The target is an MmcQ/YjbR family DNA-binding protein.

Target sequence: MTGDEIRKIAFKIASQLPKSELDYPFGEDIPVFKVLGKVFMLSFDLQGQKVINLKVQPEHGEMLRDVYPSIRVGYHMNKRHWISVYEAEQIDANFIQDLVETSYELVSKTLTKAQKQILAIHQHT

Starting nanobody, numbered sequentially along the chain: QVQLVESGGGMVQPGGSLRLSCAASGFTFPVLSESWVRRAPGKGPEWVSTINLIPPLIDYADSVKGRFTISRDNAKNTLYLQMNSLKPEDTALYYCAKLVLPDDRLFRYWGQGTQVTVSS

Computed backbone of the complex, before any changes:
Amino acid sequence: MTGDEIRKIAFKIASQLPKSELDYPFGEDIPVFKVLGKVFMLSFDLQGQKVINLKVQPEHGEMLRDVYPSIRVGYHMNKRHWISVYEAEQIDANFIQDLVETSYELVSKTLTKAQKQILAIHQHT
Amino acid sequence: QVQLVESGGGMVQPGGSLRLSCAASGFTFPVLSESWVRRAPGKGPEWVSTINLIPPLIDYADSVKGRFTISRDNAKNTLYLQMNSLKPEDTALYYCAKLVLPDDRLFRYWGQGTQVTVSS
Repeated sequence: MTGDEIRKIAFKIASQLPKSELDYPFGEDIPVFKVLGKVFMLSFDLQGQKVINLKVQPEHGEMLRDVYPSIRVGYHMNKRHWISVYEAEQIDANFIQDLVETSYELVSKTLTKAQKQILAIHQHT
Repeated sequence: QVQLVESGGGMVQPGGSLRLSCAASGFTFPVLSESWVRRAPGKGPEWVSTINLIPPLIDYADSVKGRFTISRDNAKNTLYLQMNSLKPEDTALYYCAKLVLPDDRLFRYWGQGTQVTVSS
């Protein structure tokens, strides 16, 4: 998939997650997705291609970087907890969905008990 | 603890040049964006320039384009503002600011400011 295709899918998925909010804290061209004030995805252009930063379990991130050349340590993020996803032929829509949802879940686990209760009510589960 | 210390301000004649520095220490988390903001006497804060590290973009206020250059030295962990062709309206207290993401929440840190005075 191209960087544009990856970004389009990632944004669609992120926008549909419970209490997901889109913000521009770096300026109008730097979209950031948050859940109750915590960032779970950033998107930016690097050398003419679109890149997304996502949170990961450290051991999972290591495995992903070993298997996928297009997955690297999070660009200017904590190297253990964040990855950068670049364009590649081996990456498909389901893979992007899994990465975005996992990032959202990991960030949501660090919310306060009160915030998790707010999130649970809005998930209708 | 996080510290930002600006330096390099002073008095200069119109058309002169100054280079401001912002030395950072105590950051245990990545810096995402760095900015210069100025406050003239009796006025509110005015954004001057930003160097984003995510994404790697540089931008300037229209009033300083072509005259000011933002840069950083990663080895020294220092942000710079090269100011050329200075005008009396550039007289202000200049602050550096850094945007970071501790615990997945965005925070901005500010320095104390350095005074720039442009007068005959």

All structures and binding effects described here are predicted by computer, and none is an experimental measurement.

What happens when the binder takes two swaps together, p.Leu32Ile in CDR1 and p.Asp103Tyr in CDR3?

The pair is predicted to be severely damaging. In the parent sequence, meaning the best design so far, Leu32 rests against target Phe26 and Asp103 forms a salt bridge with target Lys38. The swaps reshape the first side chain and remove the charge of the second, but the variant cannot be placed reliably on the target, and neither can be blamed alone. Both are dropped.

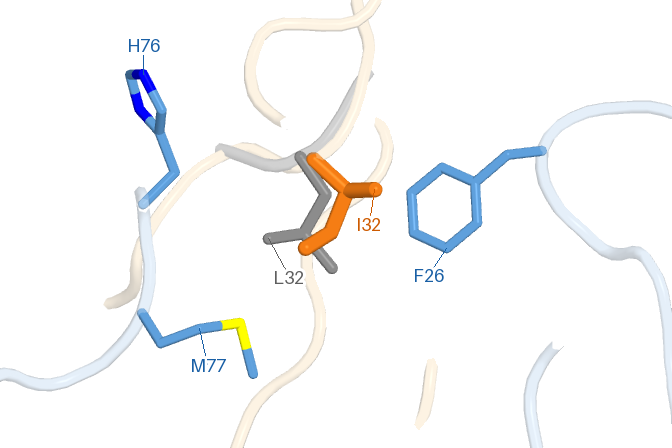
The p.Leu32Ile swap is overlaid on the earlier pose, with the old side chain gray, the new one orange, and target Phe26, His76 and Met77 blue. Only one of the repeated predictions is pictured each time, with dashes for its possible hydrogen bonds; the discussion ignores those that don't recur across predictions.

How does p.Asp103Glu, which lengthens that acidic side chain by one carbon, compare?

It is predicted to be tolerated, with about the same affinity. The salt bridge to target Lys38 gives way to a backbone hydrogen bond with the same residue, which suggests that the exact ion pairing is dispensable. The parent sequence keeps Asp103.

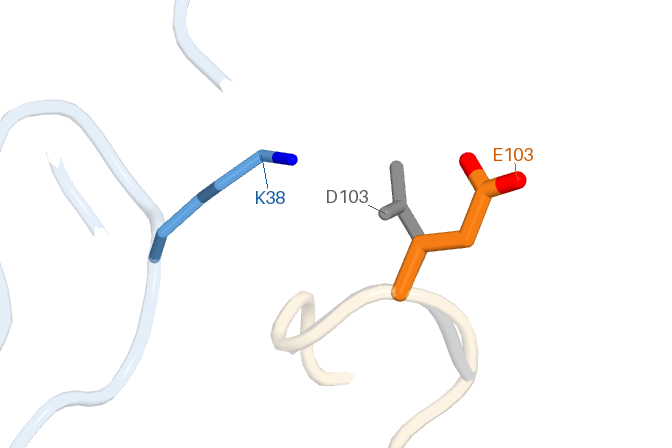
The p.Asp103Glu swap is shown beside target Lys38.

What is the effect of combining p.Pro56Asp in CDR2 with p.Phe107Lys in CDR3?

Predicted affinity is higher, and this variant becomes the parent sequence. Pro56 lies against target Leu46, whereas Asp56 only grazes target Tyr75. Neither residue at binder position 107 keeps a consistent contact. Elsewhere, binder Leu53 gains a backbone hydrogen bond to target His76. Removing a proline may let CDR2 settle differently, though this trial cannot divide the credit between the swaps.

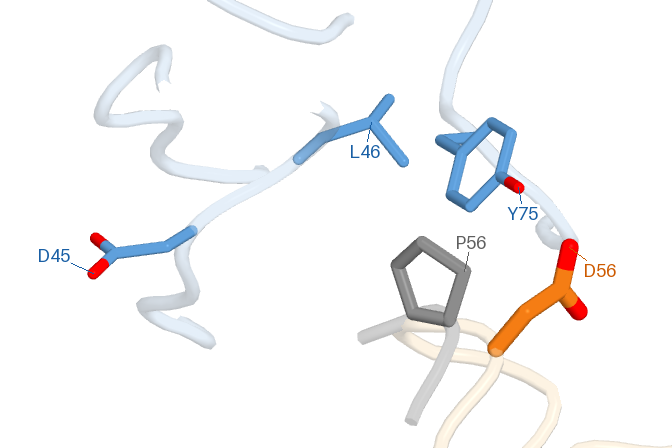
The p.Pro56Asp swap appears with target Asp45, Leu46 and Tyr75.

How does the binder fare with p.Pro30Thr in CDR1 and p.Arg105His in CDR3?

It scores far below the parent sequence, which stays unchanged. Pro30 sits against target His76 and Met77. Arg105 hydrogen-bonds to the backbone of target Leu36 and lies along Gly37 and Lys38, despite sharing that lysine's positive charge. Threonine lacks proline's rigid ring and histidine lacks arginine's reach, so either could be responsible. No dependable model of the new complex is available to tell.

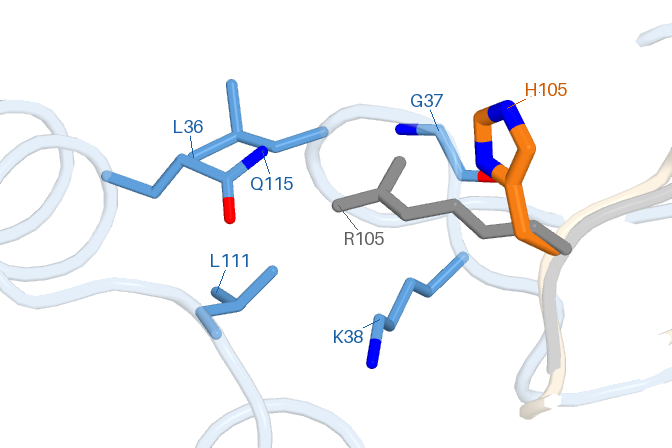
The p.Arg105His swap is drawn with target Leu36, Gly37, Lys38, Leu111 and Gln115.

What does p.Pro55Ala, which replaces the remaining CDR2 proline, do?

This swap is predicted to stabilize the complex and is carried forward. Pro55 presses on target Ile30 and Phe44, while Ala55 only brushes these two, Asp45 and Leu46. Next door, binder Asp56 now settles against target Leu46 and Tyr75, although binder Pro30 loses target His76 and binder Asn52 loses its hydrogen bond to the target Phe26 backbone. A smaller, less constrained residue may help by letting its neighbor fit more closely.

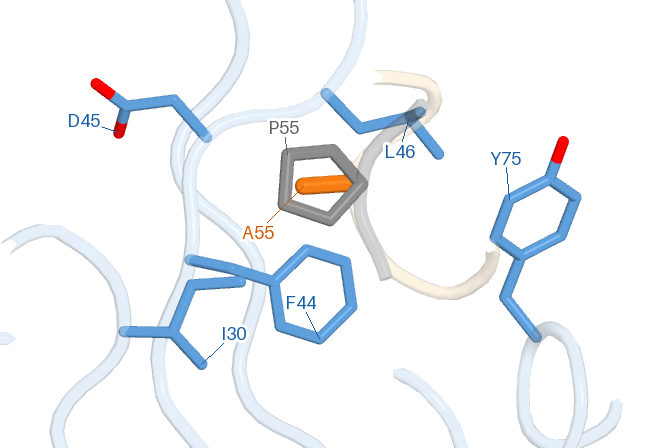
The p.Pro55Ala swap is seen among target Ile30, Phe44, Asp45, Leu46 and Tyr75.

Does exchanging one isomer for another in CDR2, p.Ile54Leu, make a difference?

Yes, predicted affinity is much lower, so Ile54 stays. In the parent sequence it nestles against the rings of target Phe26 and Phe44, while the leucine variant yields no trustworthy binding arrangement. Both residues are hydrophobic and equal in size, so the fit probably depends on isoleucine branching closer to the backbone.

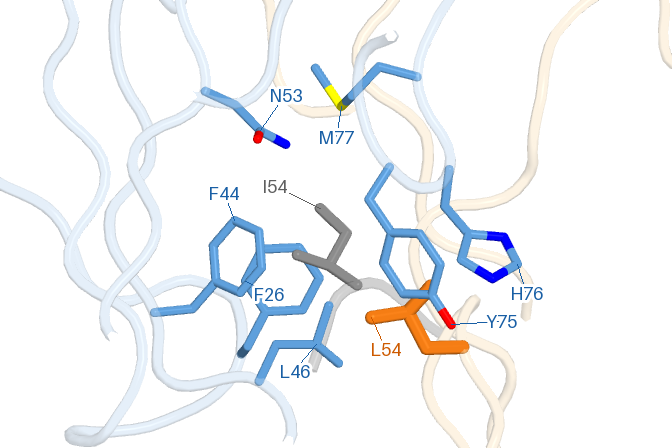
The p.Ile54Leu swap is overlaid on the earlier pose, near target residues including Phe26, Phe44 and His76.

What follows from reversing a CDR3 charge with p.Asp104Arg?

The predicted effect is strongly negative, and the swap is discarded. Asp104 lies against target Lys38 and Lys55, forms a salt bridge with Lys55, and shares a backbone-to-backbone hydrogen bond with target Val39. The variant's placement is too uncertain to read new contacts from. Arginine would put a long, positive side chain beside two lysines, plausibly turning attraction into repulsion.

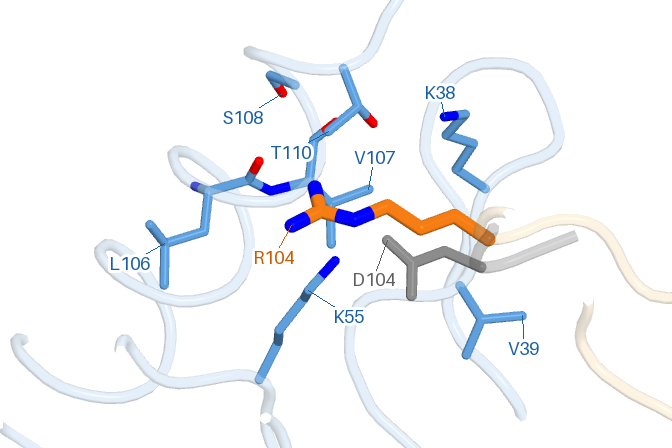
The p.Asp104Arg swap is superimposed on the earlier pose, with target residues including Lys38, Val39 and Lys55.

And what of the same reversal one position earlier, p.Asp103Arg?

It is predicted to destabilize the complex greatly, and Asp103 remains. This aspartate only skims target Lys38 in the current parent sequence, yet with arginine no convincing bound structure emerges. Since glutamate is tolerated here, the likely problem is a bulky positive group near the target's lysines. Even a lightly contacting position can restrict the choice of residue.

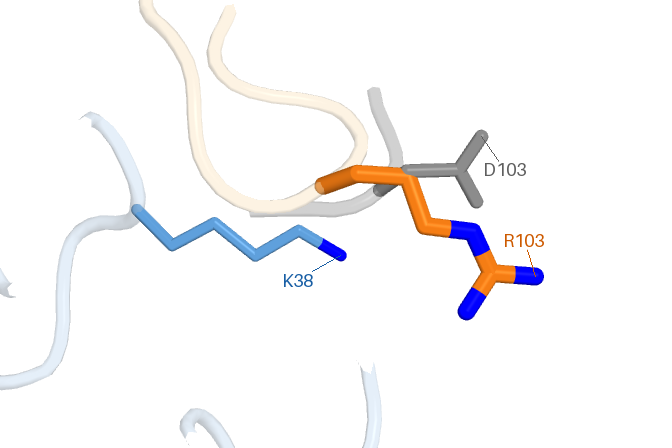
The p.Asp103Arg swap is laid onto the earlier pose beside target Lys38.

How does CDR2 respond to the aromatic ring introduced by p.Leu53Tyr?

The variant scores far below the parent sequence and is set aside. Leu53 both leans on target His76 and makes a backbone hydrogen bond to it, while Tyr53 keeps only the packing. Binder Ile54 gains contact with target Ile30, but binder Asp56 loses its hydrogen bond and packing with target Tyr75. The larger side chain seems to shift the loop at the expense of its polar contacts.

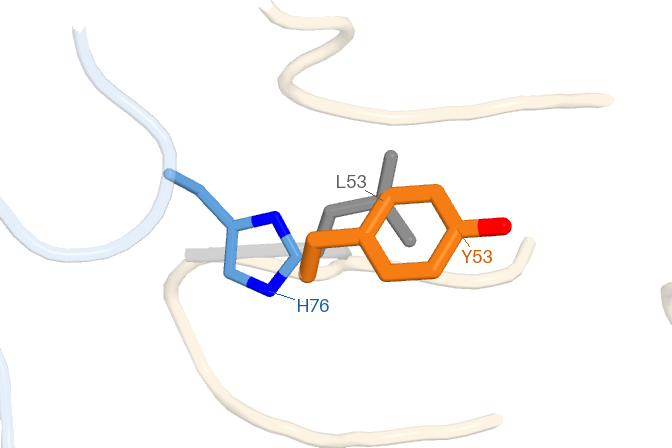
The p.Leu53Tyr swap is pictured next to target His76.

What results from changing two CDR3 leucines at once, with p.Leu101Tyr and p.Leu106Asp?

Predicted affinity is far lower, and neither swap is kept. Both leucines cover target Val39, with Leu101 also reaching Trp82 and Leu106 reaching Pro25. The variant docks differently: Tyr101 meets target Asp29, Ile30 and Phe44 and hydrogen-bonds to the Asp45 backbone, while Asp106 has no lasting partner. More polar residues probably suit the hydrophobic patch around Val39 poorly, although the two effects cannot be separated.

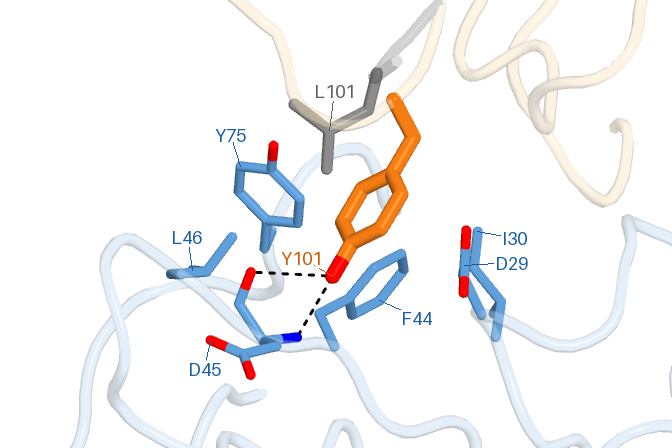
The p.Leu101Tyr swap is shown with the old binder laid onto the new pose, near target residues including Asp29, Ile30, Phe44 and Asp45.

Where does p.Arg108Asp, near the end of CDR3, leave the design?

The swap is predicted to be highly damaging, so Arg108 is retained. Arginine makes only glancing contact with target Pro25, and aspartate makes none that persists, which hardly explains so large an effect. Farther off, binder Pro30 regains target His76, and binder Asp103 gains a salt bridge to target Lys55 and a backbone hydrogen bond to Trp82. Binder Asp56, however, lets go of target Leu46 and Tyr75, so the cost may be indirect.

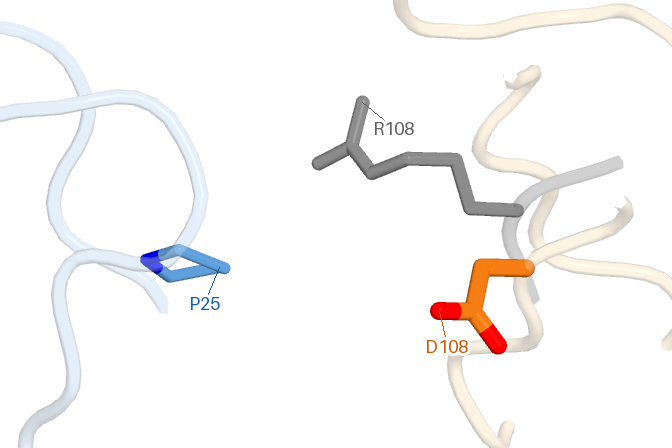
The p.Arg108Asp swap appears alongside target Pro25.

What happens when p.Asn52Trp places the largest side chain in CDR2?

The predicted effect is large and negative, leaving the parent sequence as it is. Asn52 lightly touches target Phe26 and Ile30. Trp52 rests on Ile30 alone, and binder Asp56 stops packing against target Tyr75. The double ring may be too bulky to fit without disturbing the rest of the loop.

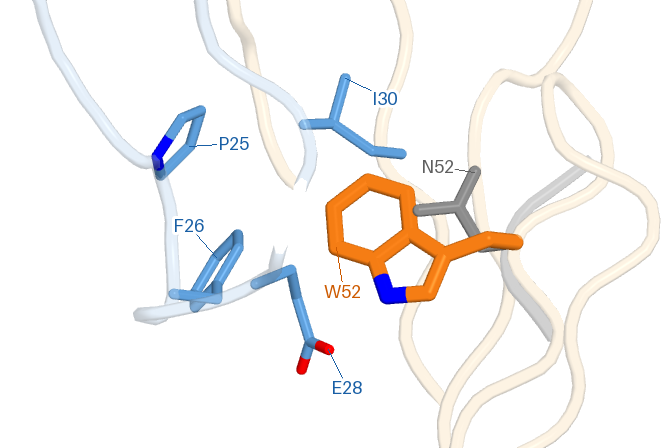
The p.Asn52Trp swap is drawn with target Pro25, Phe26, Glu28 and Ile30.

How does tryptophan do three positions along, in p.Ala55Trp?

This variant scores far below the parent sequence, which keeps Ala55. Trp55 lies against target Phe26, Ile30 and Phe44 in place of alanine's faint contacts, but binder Asp56 loses target Leu46. Alanine outranks both proline and tryptophan here, suggesting that leaving room for Asp56 matters more than the contacts position 55 makes itself.

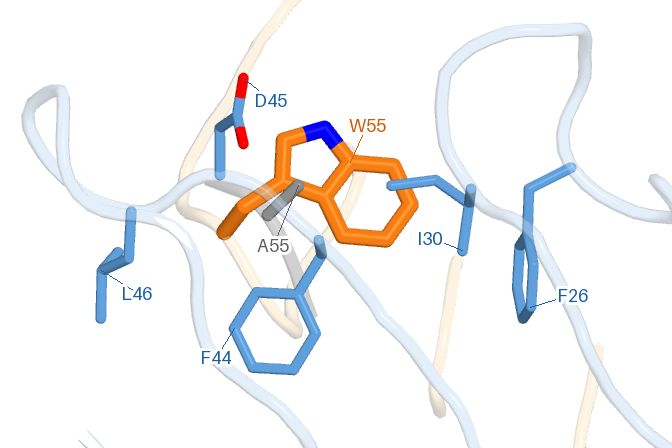
The p.Ala55Trp swap is seen among target Phe26, Ile30, Phe44, Asp45 and Leu46.

What comes of pairing p.Asn52Phe with p.Leu57Arg, both in CDR2?

Together they are predicted to be advantageous, and both enter the parent sequence. Phe52 sits against target Phe26 and Ile30, which asparagine only grazes. Arg57 forms a salt bridge with target Asp29, whereas Leu57 has no regular partner. Binder Leu53 gives up its backbone hydrogen bond to target His76. The hydrophobic contact and the charge pairing are both plausible contributors, and this trial isolates neither.

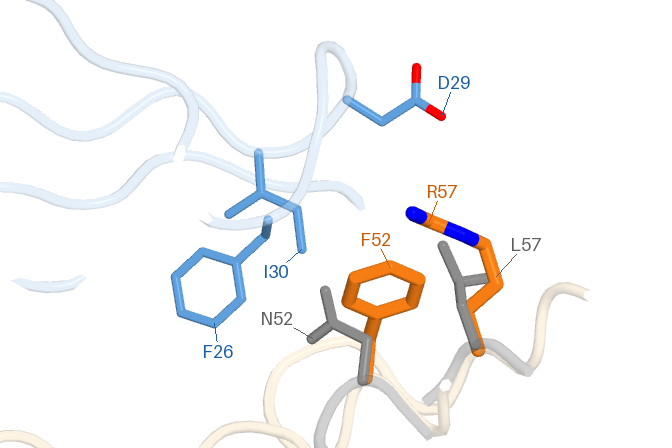
The p.Asn52Phe and p.Leu57Arg swaps are shown with target Phe26, Asp29 and Ile30.

Does a more flexible side chain in CDR3, from p.Leu106Met, change anything?

Predicted affinity is essentially unchanged. Leu106 contacts target Pro25 and Val39, and Met106 keeps both while adding Phe26 and Val32. The wider reach brings no clear benefit, perhaps because holding a flexible chain still has its own cost. Either hydrophobic residue appears to serve, and leucine stays.

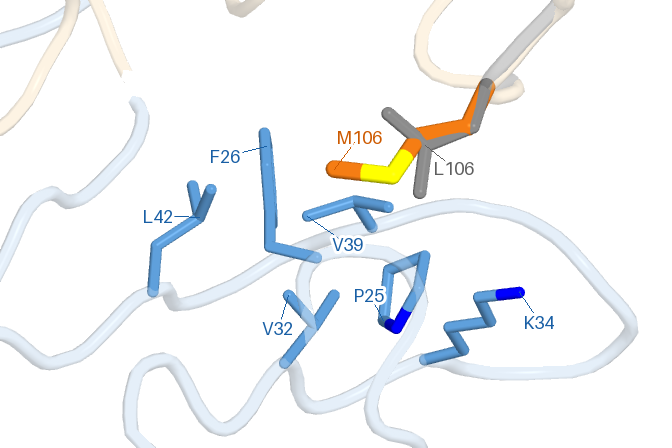
The p.Leu106Met swap is pictured with target Pro25, Phe26, Val32, Lys34, Val39 and Leu42.

What is the effect of trading a CDR2 ring for a branched chain with p.Phe52Ile?

The predicted effect is positive, and Ile52 joins the parent sequence. Old and new side chains both lie against target Phe26 and Ile30, so the contacts alone do not explain the gain. With isoleucine above phenylalanine, and tryptophan far below asparagine, the site seems to favor a compact hydrophobic residue.

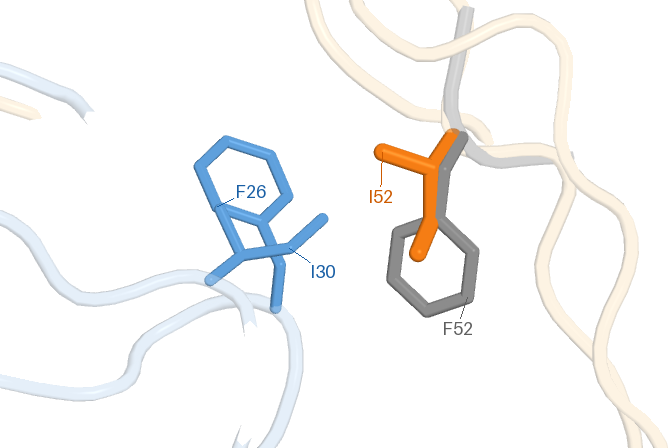
The p.Phe52Ile swap appears beside target Phe26 and Ile30.

How does moving a side-chain branch in CDR3, with p.Leu99Ile, turn out?

The swap is predicted to be tolerated, scoring about level with the parent sequence, and is not adopted. Both isomers rest on target Phe26, and in the variant binder Leu106 also reaches that ring. Position 99 thus appears less sensitive to branching than position 54.

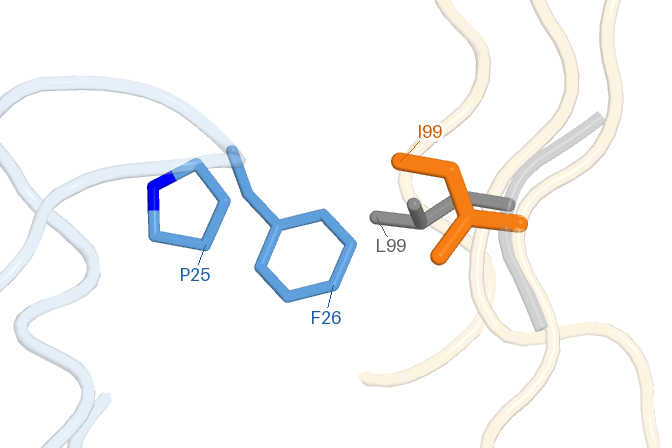
The p.Leu99Ile swap is drawn with target Pro25 and Phe26.

The best design of the series carries p.Asn52Ile, p.Pro55Ala, p.Pro56Asp, p.Leu57Arg and p.Phe107Lys. Its predicted affinity is far higher than that of the starting nanobody, and its interface is modelled with confidence.

Its sequence is: QVQLVESGGGMVQPGGSLRLSCAASGFTFPVLSESWVRRAPGKGPEWVSTIILIADRIDYADSVKGRFTISRDNAKNTLYLQMNSLKPEDTALYYCAKLVLPDDRLKRYWGQGTQVTVSS

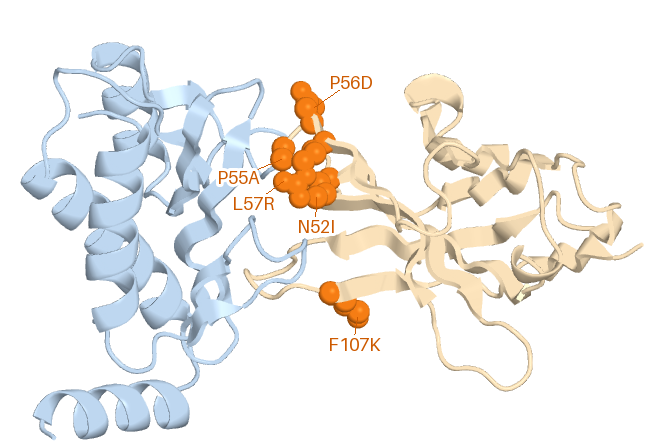
The whole final complex is shown with the target pale blue, the binder pale orange, and side chains that differ from the start as orange spheres.

The predictions favor a binder that surrounds target Phe26, Ile30 and Phe44 with well-fitted, mostly aliphatic side chains. Binder Leu32, Ser33, Ile52, Ile54 and Leu99 all meet Phe26, while Pro30 and Leu53 cover target Met77 and His76, respectively. In CDR2, the preference is for isoleucine at 52 and 54, leucine at 53 and a small residue at 55. Polar partners complete this loop in the best design, though neither is tested alone: Asp56 hydrogen-bonds to target Gln47 and Tyr75, and Arg57 pairs with target Asp29.

In CDR3, the favored pattern is hydrophobic residues at 101 and 106 over target Val39, and acidic ones at 103 and 104 facing target Lys38 and Lys55, with Arg105 and Arg108 left in place. Glutamate at 103, methionine at 106 and isoleucine at 99 are predicted to be acceptable alternatives.

The predictions disfavor arginine at binder positions 103 or 104, tryptophan at 52 or 55, tyrosine at 53, leucine at 54 and aspartate at 108. Against this target, they reward matching shape and charge more than added bulk.